# Designing a minibinder against TehB

The target is the bacterial tellurite resistance protein TehB, or possibly one domain of it.

Target sequence: MHRVTLPDGLVEGRTTPWFTSDTVPSRLLNDHSTTCWAALRVAAGTVHFTESEGESPRNLVVSAGGDLIIVPHVKHSVSFSDDVEFAITMYVTPGNDTSLDQPAFADD

Starting binder, 64 residues: MNEEDERRDQALWALLMLLAAMTEMLDRGMAPSREEFRARLRPFDDETVRDFDRRYDAEMRRRR

Co-folded model of the target and the binder:
């Protein structure tokens, strides 16, 4: 098995806003990892995804309409075209909801 | 593995979750508080707060 797929039993958590070249968090451009499974979905342009560790580090190029799966605890970075639009959806175990209790987010 | 890298990864994850929450609020017609969101990110580092501010400003421009 050389392809990465989401494990069974995860549910879709929150999705980030669509990022463009001027709104992508700068840390995504540097080597980093996550603690949860995630999917990066591309709506426009191209994303280059590079893993820097793991048994078989991936180097993926994903265009509009495509996606890729982000493996927890595996260091990686992204780069992208100037016209990129992409979003990240986090996946979580049922009952271990990563949604925040957000009374502070509901300001008038 | 070092503590700085772990904190930076935690900061990124916190940022992504807060941006998702902000979008949900805006989609519901609610007004997200810049300062309350910044306060949750401030303990990490200035870069993370700047990333949030940049996105917050972009959302306010787009939705006007």
């Amino acid at each position: 098995m050389h392809r990465v797929t989401l494990p069974d039993g995860l549910v879709e958590g929150r999705t980030t806003p669509w990022f463009t070249s001027d709104t992508v968090p700068s840390r995504l451009l540097n080597d980093h990892s996550t603690t949860c499974w995630a999917a990066l979905r591309v709506a426009a342009g191209t994303v280059h995804f590079t893993e820097s560790e793991g048994e078989s580090p991936r180097n993926l190029v994903v265009s509009a309409g495509g996606d890729l799966i982000i493996v927890p605890h595996v260091k990686h970075s992204v780069s992208f075209s100037d016209d990129v639009e992409f979003a990240i959806t986090m996946y979580v175990t049922p009952g271990n909801d990563t949604s925040l209790d957000q009374p502070a987010f509901a300001d008038d | 593995m070092n503590e700085e890298d772990e904190r930076r990864d935690q900061a990124l994850w916190a940022l992504l979750m807060l941006l998702a929450a902000m979008t949900e609020m805006l989609d519901r017609g609610m007004a997200p508080s810049r300062e309350e969101f910044r306060a949750r990110l401030r303990p990490f580092d200035d870069e993370t707060v700047r990333d949030f501010d940049r996105r917050y400003d972009a959302e306010m421009r787009r939705r006007r």

The site on the target combines a hydrophobic surface around Pro17, Phe19 and Pro25, a short helix bearing Ser26 and Arg27, and a loop from His32 to Thr35. Arg14 and Phe105 lie toward one end. The binder meets this site mainly with its first and third helices.

Nothing here has been assayed: all structures and effects on binding are model predictions. Each variant is compared with the template, the best design so far, which changes only when a variant surpasses it.

## Alanine in place of Arg8

Predicted binding improves with alanine in place of the binder's Arg8. The arginine, in the first helix, packs against the target's Arg27 and makes a backbone hydrogen bond with it, but brings two positive charges together. Alanine keeps the packing without the bond, so relief of repulsion is a likely explanation. This variant becomes the template.

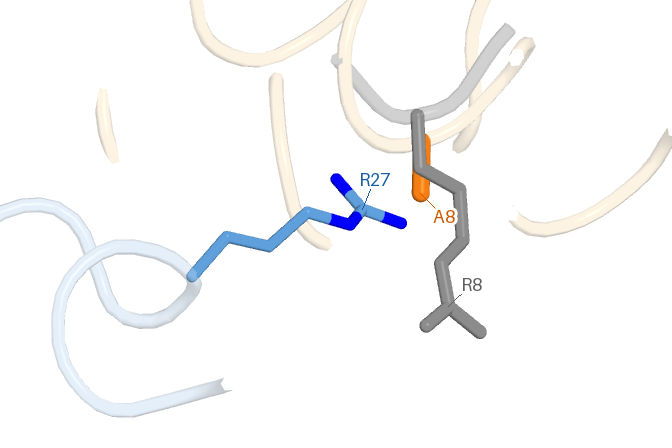
Alanine in place of Arg8 beside the target's Arg27, with the old side chain gray, the new one orange and target residues blue. Throughout, dashed lines are the polar contacts of just the one model drawn; the text counts only contacts that most of the models share.

## Methionine in place of Glu24

Swapped into the template, methionine in place of Glu24 impairs predicted binding. Both side chains lie against the target's Arg14, but only glutamate forms a salt bridge with it. Packing alone seems a poor replacement for the charge pair.

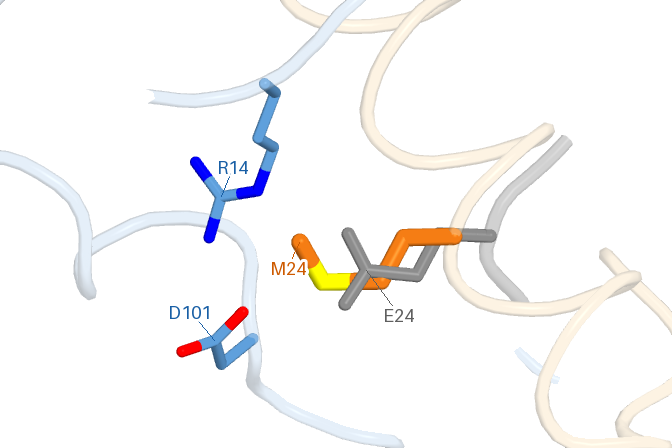
Methionine in place of Glu24, near the target's Arg14 and Asp101.

## Leucine 9, tyrosine 17, glutamine 21 and aspartate 48

Leucine in place of Asp9, tyrosine in place of Met17, glutamine in place of Ala21 and aspartate in place of Thr48 together produce a predicted loss in binding. Leucine trades hydrogen bonds to the target's Ser33 and a salt bridge with Lys75 for packing along the same loop. Tyrosine rests on the target's Arg14, Met90 and Thr98, glutamine bonds to the Gln102 backbone, and aspartate pairs with Arg27. Losing the polar contacts of Asp9 may outweigh these additions, though no substitution is isolated.

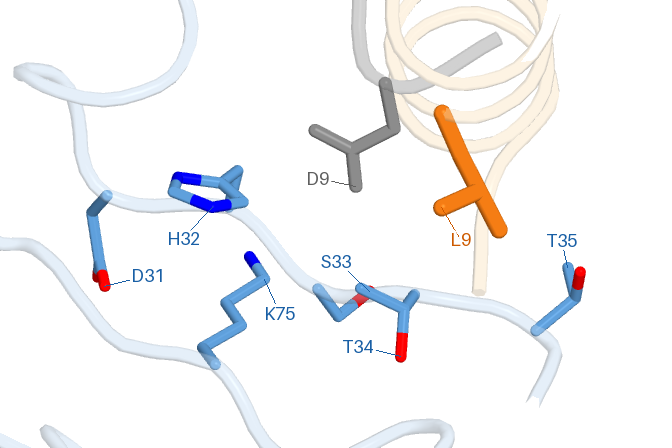
Leucine in place of Asp9, with the target's Asp31 to Thr35 and Lys75.

## Arginine 13 and isoleucine 55

With arginine in place of Trp13 and isoleucine in place of Arg55, computed binding improves. In the first helix, tryptophan's packing on the target's Thr34, Cys36 and Met90 gives way to a hydrogen bond to the Ser33 backbone and contact with Thr35. In the third, isoleucine keeps contact with the target's Phe19 and Thr23 and exchanges Pro17 for Pro25, a setting that plausibly suits a hydrophobic side chain. The credit cannot be divided, and both enter the template.

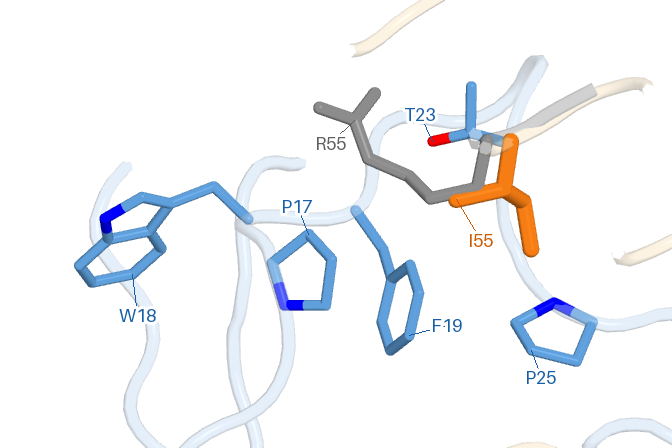
Isoleucine in place of Arg55, among the target's Pro17, Phe19, Thr23 and Pro25.

## Isoleucine 19 and glutamine 23

Isoleucine in place of Leu19 and glutamine in place of Thr23 do not appreciably alter predicted binding. Isoleucine still covers the target's Pro17 and Phe19 and adds Thr16. Where threonine only grazes the target, glutamine packs on Pro17 and bonds to the backbone of Thr15 and Thr16. The added contacts bring no evident benefit, and the template stands.

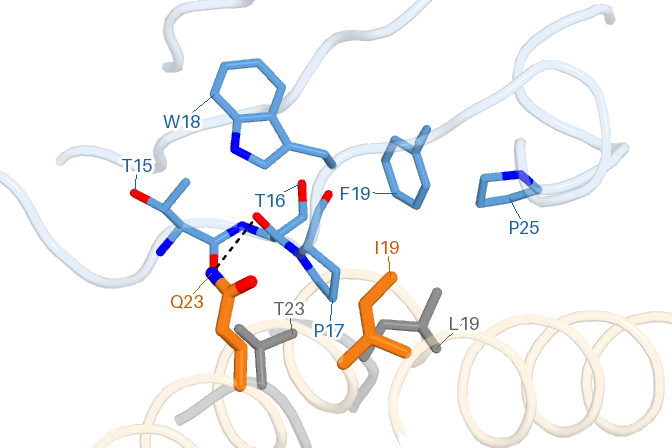
Isoleucine in place of Leu19 and glutamine in place of Thr23, near the target's Thr15 to Phe19 and Pro25.

## Arginine in place of Ala21

Introduced into the template, arginine in place of Ala21 produces no net change in modelled binding. Alanine hardly reaches the target. Arginine packs against the target's Arg14 and Phe105 and pairs with Asp107, but repulsion from Arg14 may cancel these gains.

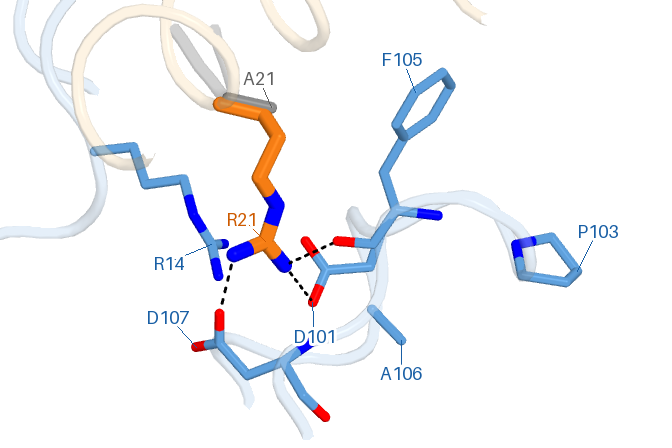
Arginine in place of Ala21, with the target's Arg14, Phe105 and Asp107.

## Arginine in place of Glu6

Predicted binding remains comparable with arginine in place of Glu6. Neither residue at this first-helix position keeps in contact with the target, which probably explains why reversing the charge matters so little.

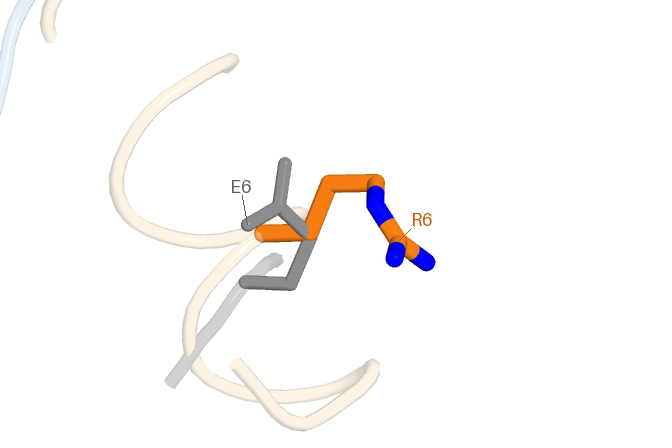
Arginine in place of Glu6, with no target residue close enough to show.

## Alanine in place of Asp57

Alanine in place of Asp57 leaves computed binding essentially unaltered. This third-helix position makes no lasting contact with the target before or after, so the substitution has little to disturb.

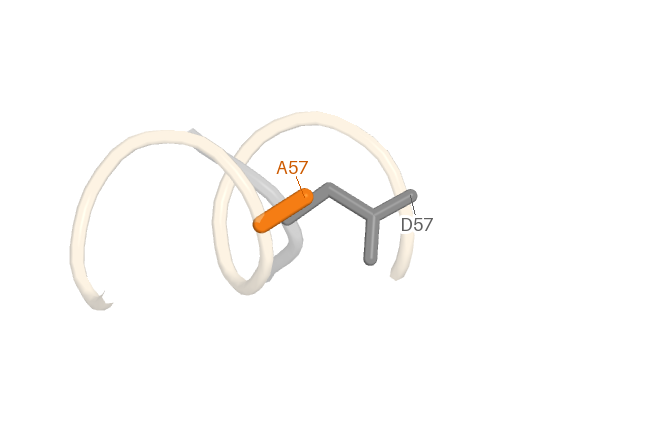
Alanine in place of Asp57, with no target residue in range.

## Glutamine 47 and glutamate 54

Glutamine in place of Glu47 and glutamate in place of Arg54 produce a loss in predicted binding. In the template, Glu47 hydrogen-bonds to the target's Ser26 and forms a salt bridge with Arg27, while Arg54 bonds to the backbone of Asp22 and Val24. Both replacements merely brush the target. Glutamate cannot donate hydrogen bonds as arginine does, and it brings a negative charge toward Asp22. Either substitution could contribute.

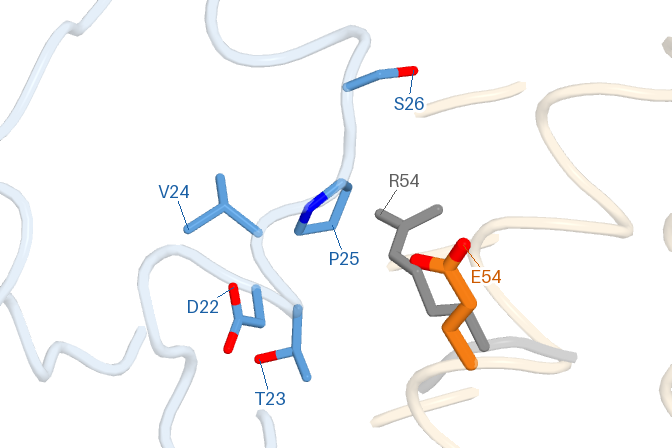
Glutamate in place of Arg54, beside the target's Asp22 to Ser26.

## Tyrosine 24, phenylalanine 40, tryptophan 47 and leucine 51

With tyrosine in place of Glu24, phenylalanine in place of Arg40, tryptophan in place of Glu47 and leucine in place of Asp51, predicted binding deteriorates. The binder adopts a different pose, with tyrosine bonding to the target's Glu51 and Arg58. The salt bridges from position 24 to Arg14 and from 47 to Arg27 disappear, as do the bonds from 47 and 51 to Ser26. Position 40 remains marginal. These polar contacts may jointly hold the original orientation.

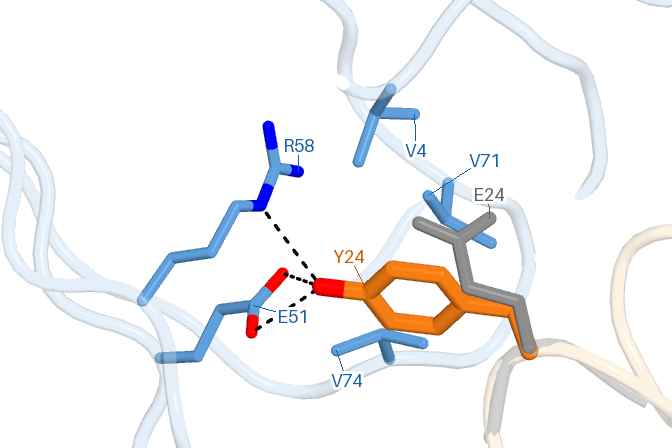
Tyrosine in place of Glu24 near the target's Val4, Glu51, Arg58, Val71 and Val74, with the old binder laid onto the new pose.

## Tyrosine in place of Thr23

Swapped into the template, tyrosine in place of Thr23 severely impairs predicted binding. Threonine skims the target's Thr15 to Pro17, whereas tyrosine packs on Pro17, and the binder's Ile55 loses contact with the target's Phe19. Since glutamine is tolerated here in an earlier variant, the rigid ring may be hard to accommodate. The contacts alone do not explain so large a loss.

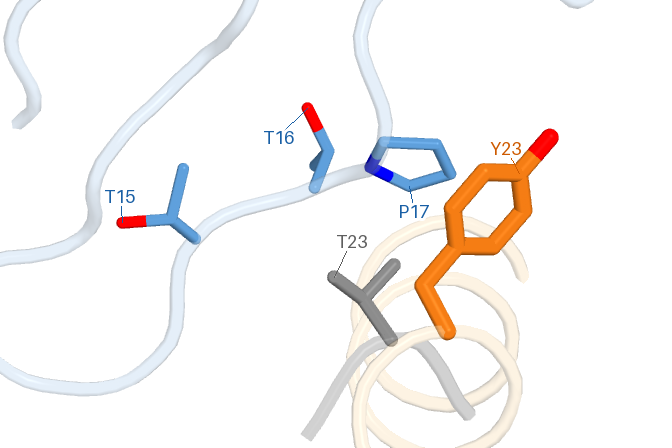
Tyrosine in place of Thr23, beside the target's Thr15, Thr16 and Pro17.

## Lysine in place of Ala11

Lysine in place of Ala11 produces a predicted loss in binding. Alanine sits at the edge of the target's Arg27. Lysine finds no stable partner, and Arg27 loses its packing with the binder's Glu47 and its hydrogen bond with Thr48. As at position 8, a positive charge near Arg27 appears unfavorable.

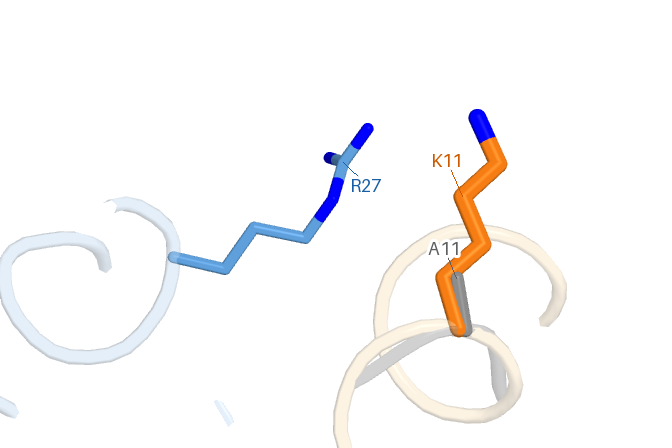
Lysine in place of Ala11, near the target's Arg27.

## Leucine 8, serine 11, phenylalanine 36 and aspartate 47

With leucine in place of Ala8, serine in place of Ala11, phenylalanine in place of Glu36 and aspartate in place of Glu47, modelled binding remains comparable. Leucine retains the packing on the target's Arg27, serine makes no lasting contact, and position 36 stays peripheral. The shorter aspartate loses the bonds to Ser26 and Arg27, and the binder's Asp45 and Thr48 also release Arg27. A new salt bridge from the binder's Asp9 to Arg27 may compensate. The template is retained.

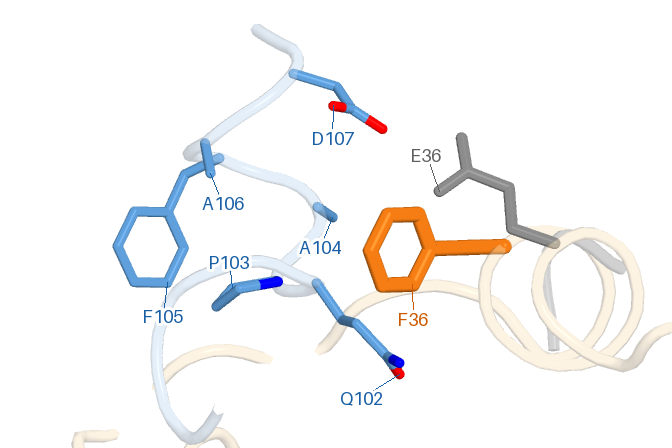
Phenylalanine in place of Glu36, near the target's Gln102 to Asp107.

## Serine 1, arginine 6, arginine 21 and methionine 37

Serine in place of Met1, arginine in place of Glu6, arginine in place of Ala21 and methionine in place of Phe37 together boost predicted binding. Positions 1 and 6 have no steady partners, Arg21 lies against the target's Arg14, and second-helix position 37 loses its packing on Phe105. Each arginine makes little difference alone, and the contacts do not account for the gain. All four substitutions enter the template.

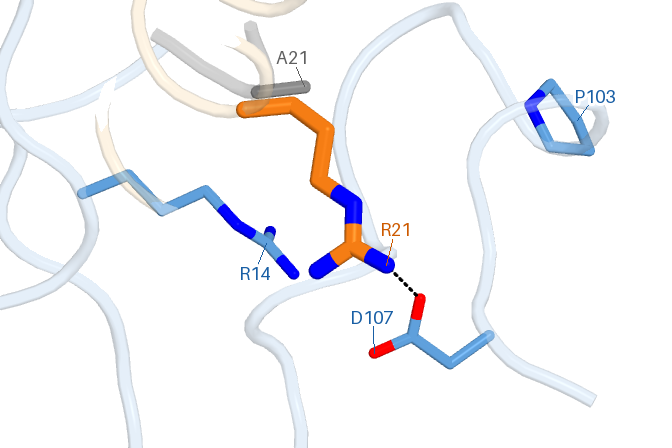
Arginine in place of Ala21, with the target's Arg14, Pro103 and Asp107.

## Histidine 13 and alanine 18

Introduced into the template, histidine in place of Arg13 and alanine in place of Leu18 produce no net change in computed binding. Arginine's packing on the target's Thr35 fades to a light touch, and alanine gives up leucine's contact with Phe105. Neither contact appears essential.

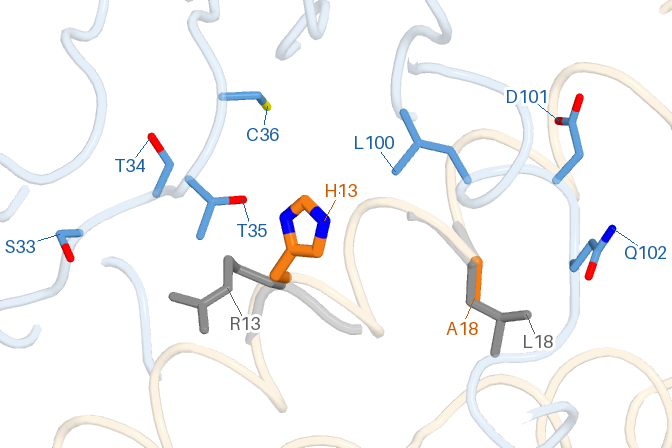
Histidine in place of Arg13 and alanine in place of Leu18, with the target's Ser33 to Cys36 and Leu100 to Gln102.

## Asparagine in place of Arg13

Predicted binding improves with asparagine in place of Arg13. In the current template, arginine simply rests on the target's Thr35. Asparagine hydrogen-bonds to the backbone of Ser33 and Thr35 and packs on Thr34, while the binder's Leu16 shifts from Thr16 to Ile88 and Ala20 meets Thr16. A short amide seems to fit this loop better, and it is carried forward.

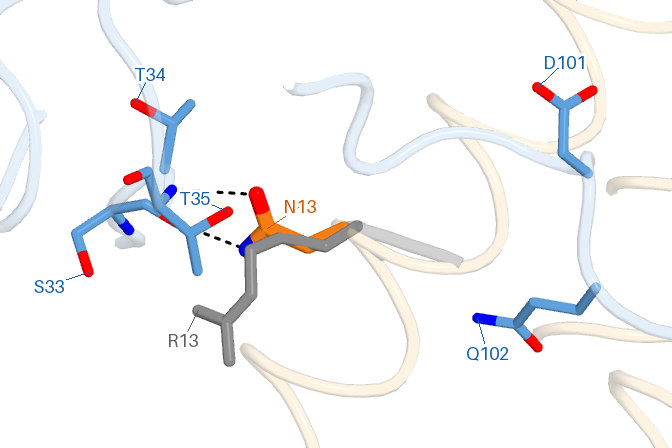
Asparagine in place of Arg13, beside the target's Ser33, Thr34 and Thr35.

## The resulting design

This last variant is the best overall. It is predicted to bind far better than the starting design, with a confidently modelled interface. It differs from the start by Ser1, Arg6, Ala8, Asn13, Arg21, Met37 and Ile55.

Final sequence: SNEEDRRADQALNALLMLLARMTEMLDRGMAPSREEMRARLRPFDDETVRDFDRIYDAEMRRRR

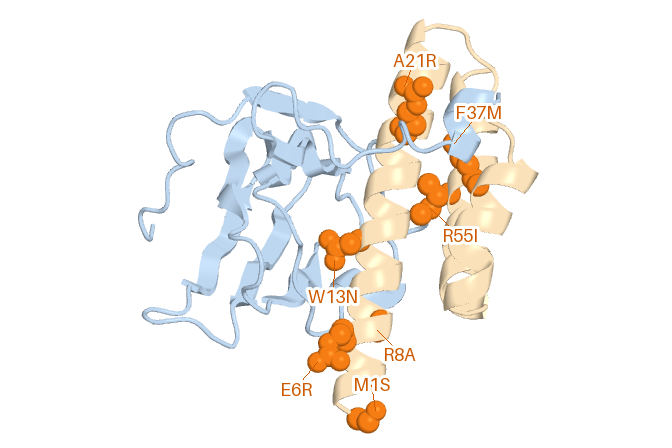
The final complex, with the target pale blue, the binder pale orange and side chains that differ from the start as orange spheres.

## What the predictions favor

The favored binder has a hydrophobic center with polar contacts around it. Its Leu12, Leu15, Leu16, Leu19 and Ile55 cover the target's Pro17, Phe19, Pro25, Leu28 and Ile88, though their individual contributions are not isolated.

Around this center, the predictions favor glutamate at binder position 24, facing the target's Arg14, and asparagine at 13, bonding to the loop backbone. They also favor keeping the binder's Asp9 for Ser33 and Lys75, Asp51 for Ser26, and Arg54 for the backbone of Asp22 and Val24, although this evidence comes from combined substitutions. The target's Arg27 appears to prefer acidic neighbors, such as the binder's Asp45 and Glu47, with an uncharged residue at 8.

The choices to avoid are positive charges at binder positions 8 and 11, tyrosine at 23, and hydrophobic replacements for the acidic residues that pair with the target.